A tryptophan on a β-strand offers its broad indole ring to the nanobody studied here. The target is a transcription regulator PadR N-terminal domain-containing protein, and the site also includes a helix bearing tyrosine and histidine and a stretch rich in glycine and arginine.

Target sequence: MEKSLRERLVKSHLDLIVLWLLKTKPRWGYEINIEIRERFKVYLSAGTLYPLLHSLEDKRYLEGVWESEKGRGRRIYRITPEGELFLSAGEKASQELLRKLSSNSEQT

Starting nanobody: EVQLVESGGGLVQPGRSLTLSCAASGFSGIFLMAGWYRQAPGKQRELVAAILYDHTEYADSVKGRFTISRDNAKNSIYLQMNSLRPEDTALYYCAAGSEDGELDYWGQGTQVTVSS

The two are predicted to dock like this:
């Protein structure tokens, strides 16, 4: 039960988690998935990760650039200024939700 | 071993069309990434078109003229090139990748020359 709830919470915040990871440095998709697995103990298939990345790119919260000078053919993702604003707003909204849930549980 | 072999290059007049094909062998799966790169004399290799999962992307210089496609049943990757221009002249490389989001396999290239 605890593992299932943790996975649901992480999966419901994947957009924020991805943007948060990219705030520290640009990363390619494999690296993002490894970080999510190690930090949050959630496995994401490529079929979950890449549509999410492309949706965030369509919204201009991140951008992908093909790595050309190193000859390996990777798409490197980085957060945009718009993405940083969205991440900040999402953190604030998440904190407010948790605050409201806690205040409603005070009855004896 | 995985091998990619391009075909369909050649000499064509400006405004004409070509279809490049890339046949894959030695791979027992589905490529999750596929792409076409090109390199003109004196220039760096550049991305022309790519498929990454459910997303396609094109270099700005070819948008609306080129279409990448994939046929998983034939293990083949295609590039439809319409309205060809002299600046499209280059050696065109097919590339493909497995599940980790990297283009691991590259062909030898097929020459496209657009000239009158």
């Amino acid at each position: 039960m605890e593992k299932s709830l943790r996975e649901r919470l992480v999966k419901s915040h994947l957009d924020l988690i991805v943007l948060w990871l990219l705030k520290t440095k640009p990363r390619w998709g494999y690296e993002i998935n490894i970080e999510i697995r190690e930090r949050f103990k959630v496995y994401l298939s490529a079929g979950t990760l890449y549509p999410l990345l492309h949706s965030l790119e369509d919204k201009r919260y991140l951008e992908g650039v093909w790595e050309s000078e190193k000859g390996r053919g990777r798409r490197i993702y980085r957060i945009t200024p718009e993405g940083e604003l969205f991440l900040s707003a999402g953190e604030k909204a998440s904190q407010e939700l948790l605050r409201k849930l806690s205040s409603n549980s005070e009855q004896t | 071993e995985v091998q990619l072999v391009e075909s369909g290059g050649g000499l064509v007049q400006p405004g004409r069309s070509l279809t490049l094909s890339c046949a894959a062998s030695g791979f027992s799966g589905i490529f999750l990434m596929a792409g076409w790169y090109r390199q003109a004399p004196g220039k760096q290799r550049e991305l022309v078109a790519a498929i990454l999962y459910d997303h396609t992307e094109y270099a700005d210089s070819v948008k609306g003229r080129f279409t990448i496609s994939r046929d998983n049943a034939k293990n083949s990757i295609y590039l439809q090139m319409n309205s060809l221009r002299p600046e499209d002249t280059a050696l065109y490389y097919c590339a493909a990748g497995s599940e980790d989001g990297e283009l691991d396999y590259w062909g030898q290239g097929t020459q496209v020359t657009v000239s009158s």

All structures and binding changes below are computational predictions rather than experimental observations. Numbering runs sequentially along each chain, without an antibody scheme. Target residues are labelled as such, and all others belong to the nanobody. Each round mutates the incumbent, the best design so far, and is judged against it.

Round 1 tests E102D in CDR3, where the glutamate lies against target W28 and forms salt bridges with target R72 and R74. The mutation is predicted to diminish binding. No reliable pose emerges, but aspartate keeps the charge while losing a methylene, which suggests that reach matters.

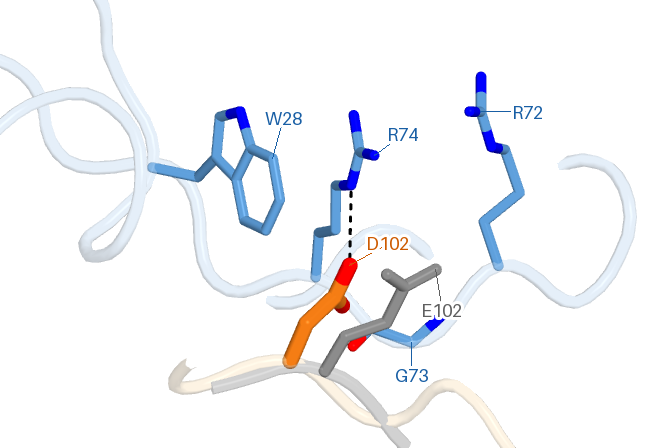
E102D is shown with the old side chain gray, the new one orange, and target W28, R72, G73 and R74 blue. These views use one predicted model apiece and draw its polar contacts as dashes; the description keeps to bonds found in a majority of the models.

Round 2 brings L52D+L103I. In CDR2, L52 touches target Y50, H54 and R75; in CDR3, L103 rests on target G73, their backbones hydrogen-bonded. The modelled interface deteriorates sharply, leaving the nanobody's placement uncertain. Burying a carboxylate among aromatic rings could be costly, though either mutation may be responsible.

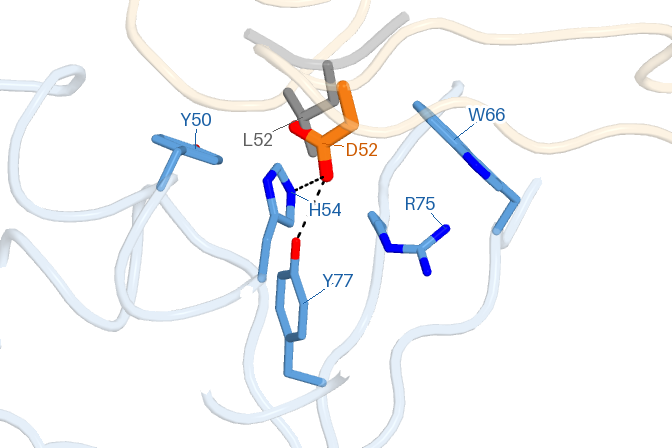
L52D appears among target Y50, H54, W66, R75 and Y77.

In round 3, L103H+D104W replaces the same leucine at target G73 and an aspartate that only grazes target R72. Predicted binding is greatly diminished, and no trustworthy geometry results. The polar histidine or the bulky tryptophan may fit poorly beside this target loop.

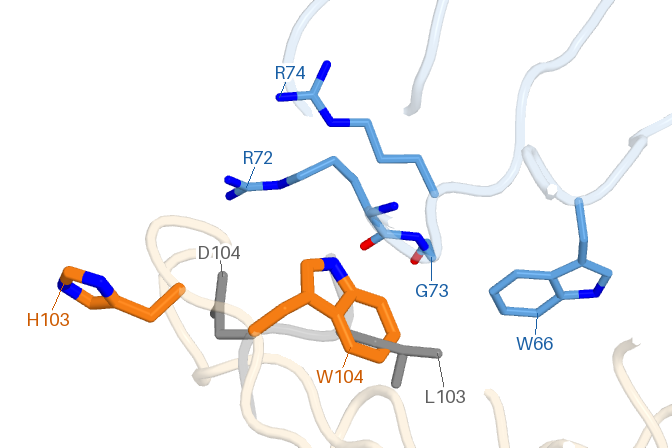
L103H+D104W is overlaid on the earlier pose near target W66, R72, G73 and R74.

Round 4 changes that leucine alone, with L103M. The modelled interface improves, and the variant becomes the incumbent. Methionine preserves the packing and backbone hydrogen bond with target G73 and also reaches target W66. Its flexible, unbranched chain probably settles more easily into this space.

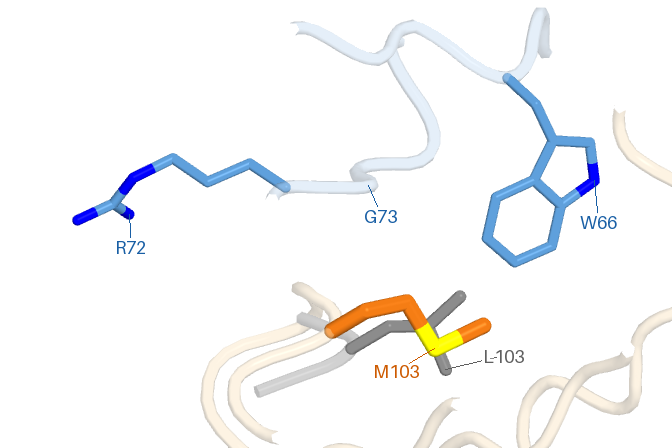
L103M is drawn with target W66, R72 and G73.

Round 5 combines L52M+E102L. L52 now contacts target W66 as well as Y50, H54 and R75, while E102 still meets target W28, R72 and R74. The pair is predicted to diminish binding, with no dependable pose to inspect. Leucine cannot form glutamate's salt bridges, but its effect is inseparable from that of the methionine.

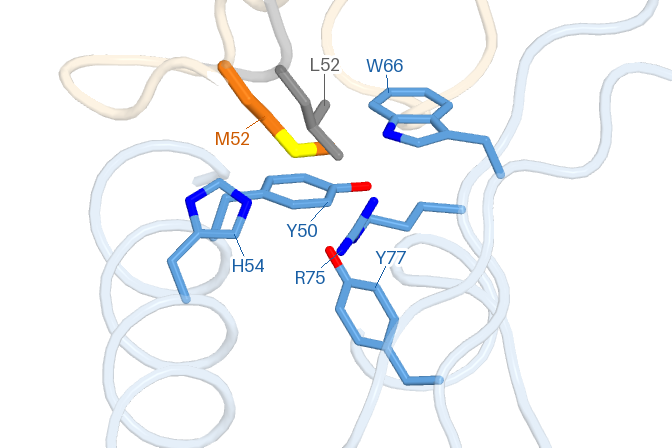
L52M sits beside target Y50, H54, W66, R75 and Y77.

Round 6, L52G+E57M, alters the same leucine and a CDR2 glutamate that packs against and hydrogen-bonds to target W66 while forming a salt bridge with target R75. The modelled interface deteriorates severely. The complex is poorly defined, plausibly because hydrophobic packing and polar bonding are removed together.

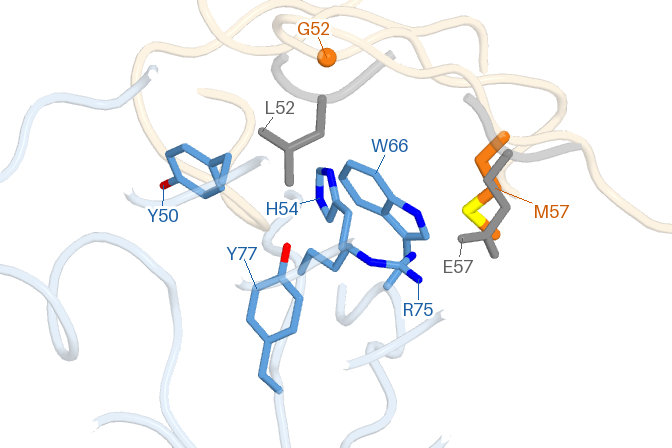
L52G+E57M is superimposed on the earlier pose with target Y50, H54, W66, R75 and Y77.

Round 7 applies E57S to that partner of target W66 and R75. This is predicted to boost binding and is carried forward. Serine hydrogen-bonds to both residues and still touches the indole, although the salt bridge here disappears, as does the one between E102 and target R72. A compact polar group seems to suit this spot better than a long charged one.

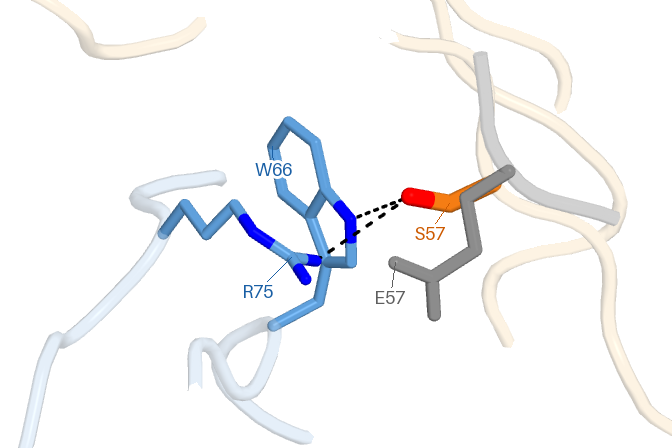
E57S faces target W66 and R75.

In round 8, L52Q replaces a leucine currently touching target Y50, W66 and R75. The modelled interface deteriorates. Glutamine keeps those contacts and adds hydrogen bonds to target H54 and Y77, yet L32 leaves target Y50 and framework Q44 leaves target E69. The new bonds may not repay the cost of stripping water from the amide.

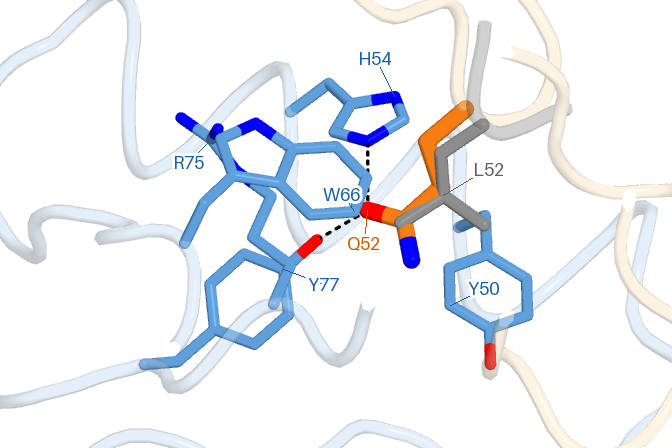
L52Q is shown amid target Y50, H54, W66, R75 and Y77.

Round 9 tests A50Y, at a CDR2 alanine whose methyl group meets target W66. The mutation is predicted to diminish binding greatly. No convincing arrangement is found; most likely a tyrosine ring has no room where alanine lets the indole approach closely.

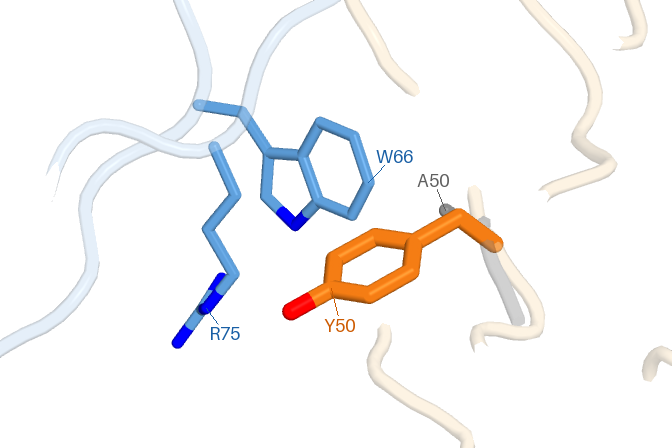
A50Y is placed on the earlier pose next to target W66 and R75.

Round 10 makes L52I+Y53G. L52 contacts target Y50, W66 and R75, and Y53 lies along the target helix at G47, Y50 and P51. Predicted binding diminishes. Isoleucine retains the leucine's partners and adds target H54, but glycine makes no lasting contact, and S57 stops packing against target W66. The missing ring is the likelier cause, though the pair cannot prove it.

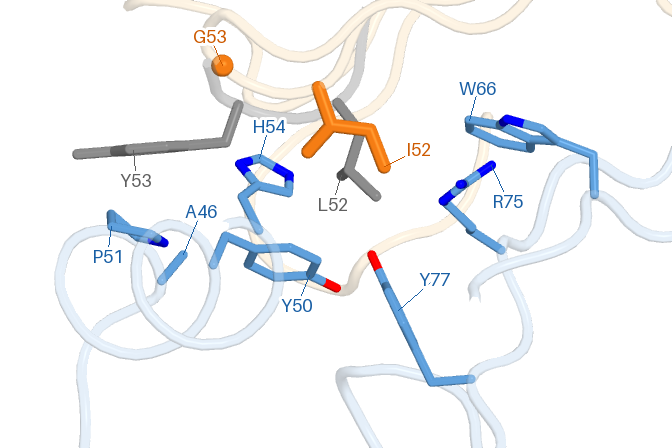
L52I+Y53G appears with target A46, Y50, P51, H54, W66 and R75.

Round 11 turns to S57G, at the serine that touches target W66 and hydrogen-bonds to it and to target R75. The modelled interface deteriorates markedly, and the pose becomes uncertain. Glycine removes the hydroxyl and loosens the backbone, either of which could account for this.

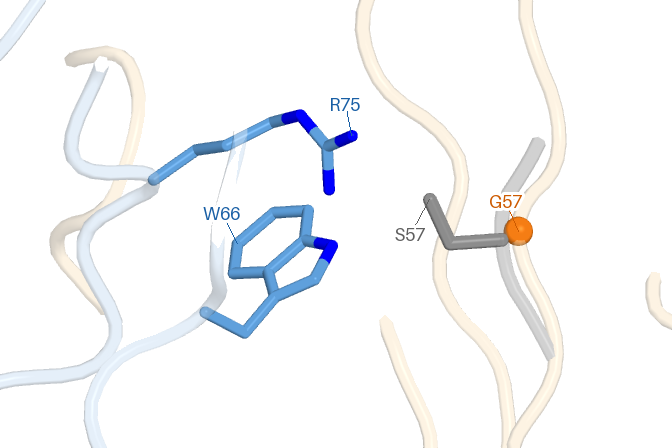
S57G is laid onto the earlier pose beside target W66 and R75.

Round 12 introduces M33I+H55Y. M33 in CDR1 leans on target W66, and H55 in CDR2 on target H54. Together the mutations are predicted to boost binding, and both enter the incumbent. I33 stays on the indole, while Y55 spans target P51 and H54. Three interactions lapse: the hydrogen bond from S57 to target R75, the salt bridge from E102 to target R74, and the contact of M103 with target W66. Broader coverage of the helix may outweigh these losses, but neither mutation can be credited alone.

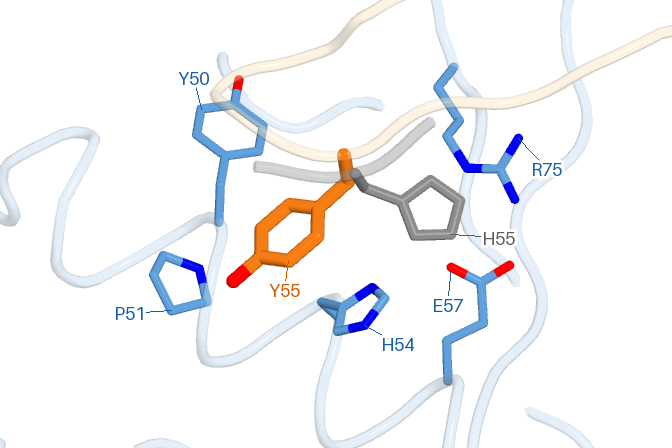
H55Y is drawn near target Y50, P51, H54, E57 and R75.

Round 13 tries Y53M, where the tyrosine covers target A46, G47, Y50 and P51. Here the modelled interface deteriorates steeply. Methionine keeps all these neighbours except target P51. A flat, rigid ring probably covers this shallow helix surface better than a flexible chain does.

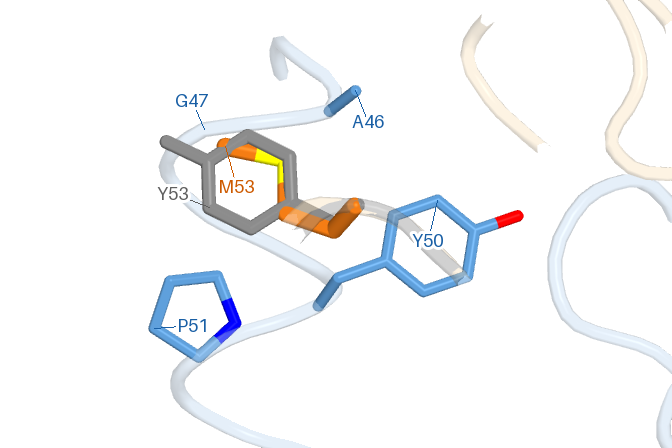
Y53M lies beside target A46, G47, Y50 and P51.

Round 14, M103L, restores leucine where methionine touches target G73 and shares a backbone hydrogen bond with it. The reversal is predicted to diminish binding. Leucine makes the same contacts, so they do not explain the difference, but the preference agrees with round 4.

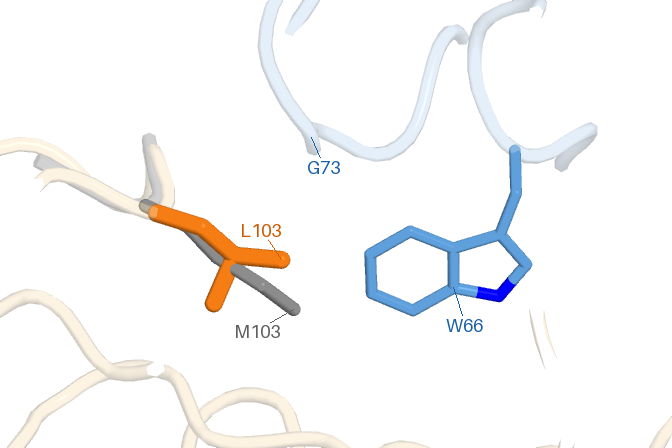
M103L is seen with target W66 and G73.

In round 15, L32N changes a CDR1 leucine resting on target Y50. The modelled interface deteriorates. Asparagine finds no stable partner and Y53 loses target P51, although M103 regains target W66. A nonpolar side chain here apparently helps seat the nanobody against the helix.

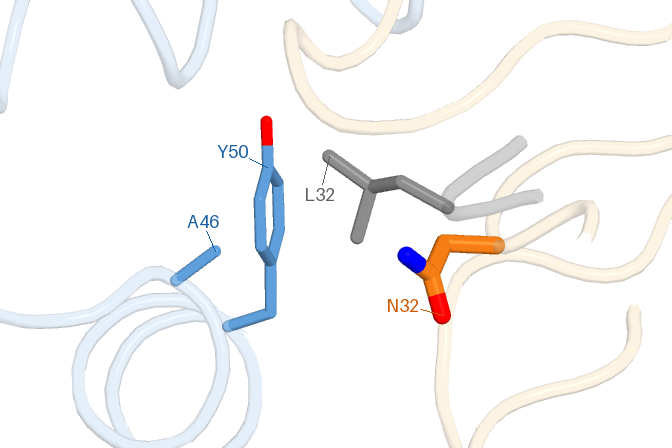
L32N is pictured near target A46 and Y50.

Round 16 pairs T56P+D100N. T56 in CDR2 has no persistent target contact, while D100 in CDR3 meets target W28 and Y30. The combination is predicted to boost binding, and both mutations are kept. Proline likewise stays off the target, asparagine keeps the same neighbours, and the backbone of M103 bonds with target R72, no longer with target G73. These contacts offer no clear explanation. Proline might stiffen CDR2, or a neutral amide might sit better against aromatic rings.

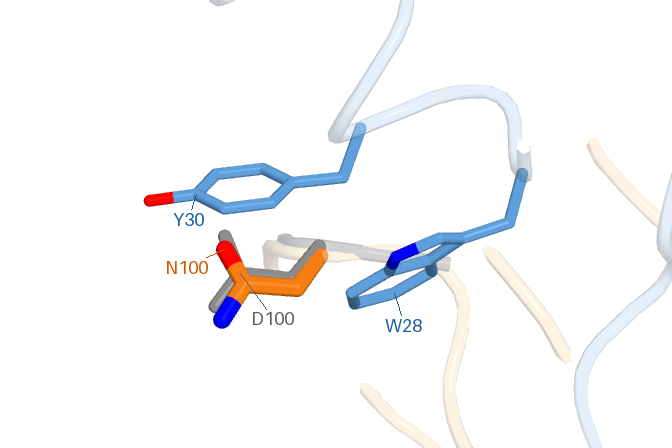
D100N is shown alongside target W28 and Y30.

Round 17 examines G101E, at a CDR3 glycine that only brushes target W28, G73 and R74. Binding is predicted to diminish sharply. Glutamate contacts target W28, G29, Y50 and R74, hydrogen-bonding to target Y50 and the backbone of target G29 and Y30, and W106 reaches target G71. However, L52 loses target W66, E102 loses target R74, and M103 loses its bond to target R72. Accommodating a large charged group seems to displace more valuable interactions.

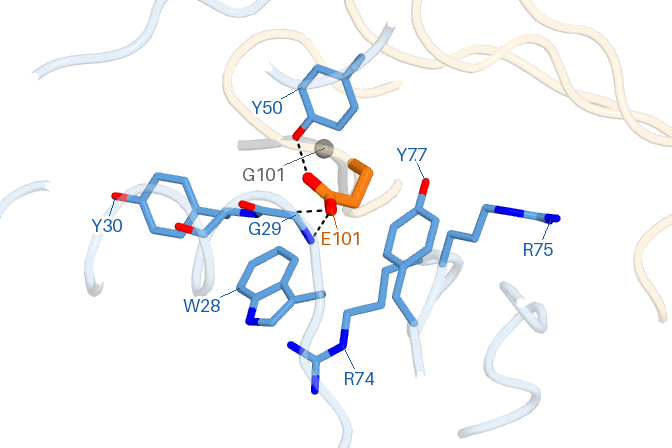
G101E appears among target W28, G29, Y30, Y50 and R74.

Round 18 tests S57I, where serine packs against and hydrogen-bonds to target W66. The modelled interface deteriorates greatly. Isoleucine touches target W66 and R75 without that bond, L52 parts from target W66, and the backbone bond of M103 shifts from target R72 to G73. Taken with glutamate and glycine, this suggests that the position needs both small size and a hydrogen-bonding group.

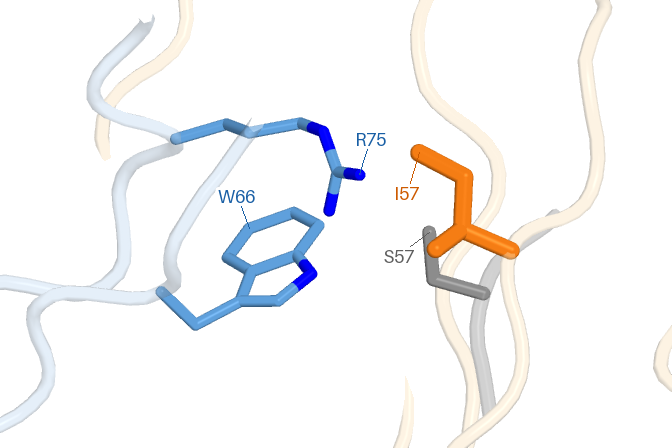
S57I is drawn against target W66 and R75.

The best design overall comes from round 16 and carries M33I+H55Y+T56P+E57S+D100N+L103M. Its interface is modelled with confidence, and it is predicted to bind far better than the starting nanobody.

Its sequence is: EVQLVESGGGLVQPGRSLTLSCAASGFSGIFLIAGWYRQAPGKQRELVAAILYDYPSYADSVKGRFTISRDNAKNSIYLQMNSLRPEDTALYYCAAGSENGEMDYWGQGTQVTVSS

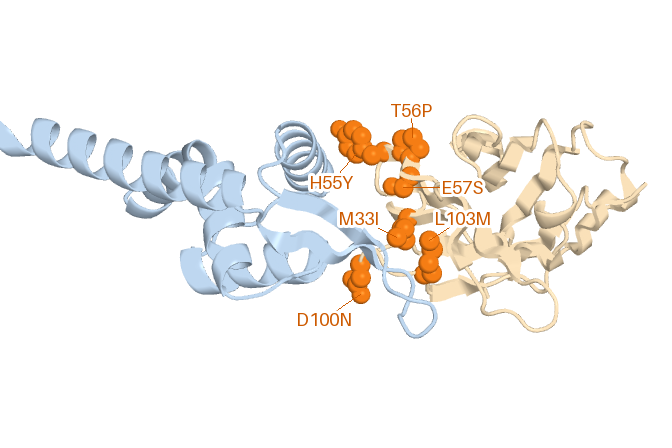
The whole final complex shows the target in pale blue and the nanobody in pale orange, with side chains that differ from the start as orange spheres.

The predictions favor a binder that surrounds target W66 with nonpolar side chains of modest size: I33, framework L47, A50 and L52, joined by a small hydrogen-bonding serine at 57. Along the target helix from A46 to H54, they favor an aromatic ring at 53 and leucines at 32 and 52 against target Y50, with Y55 extending the coverage. In CDR3, they prefer glycine at 101, glutamate at 102 reaching target W28 and R74, and methionine at 103, whose backbone pairs with the target loop. N100 lies against target W28 and Y30, but T56P+D100N, like M33I+H55Y, is supported only as a pair.

The same predictions argue against bulk at 50, a large charged residue at 101, polar replacements at 32 or 52, loss of the ring at 53, a shorter acid at 102, and glycine or isoleucine at 57. On this surface they favor preserving close packing over adding hydrogen bonds that disturb it.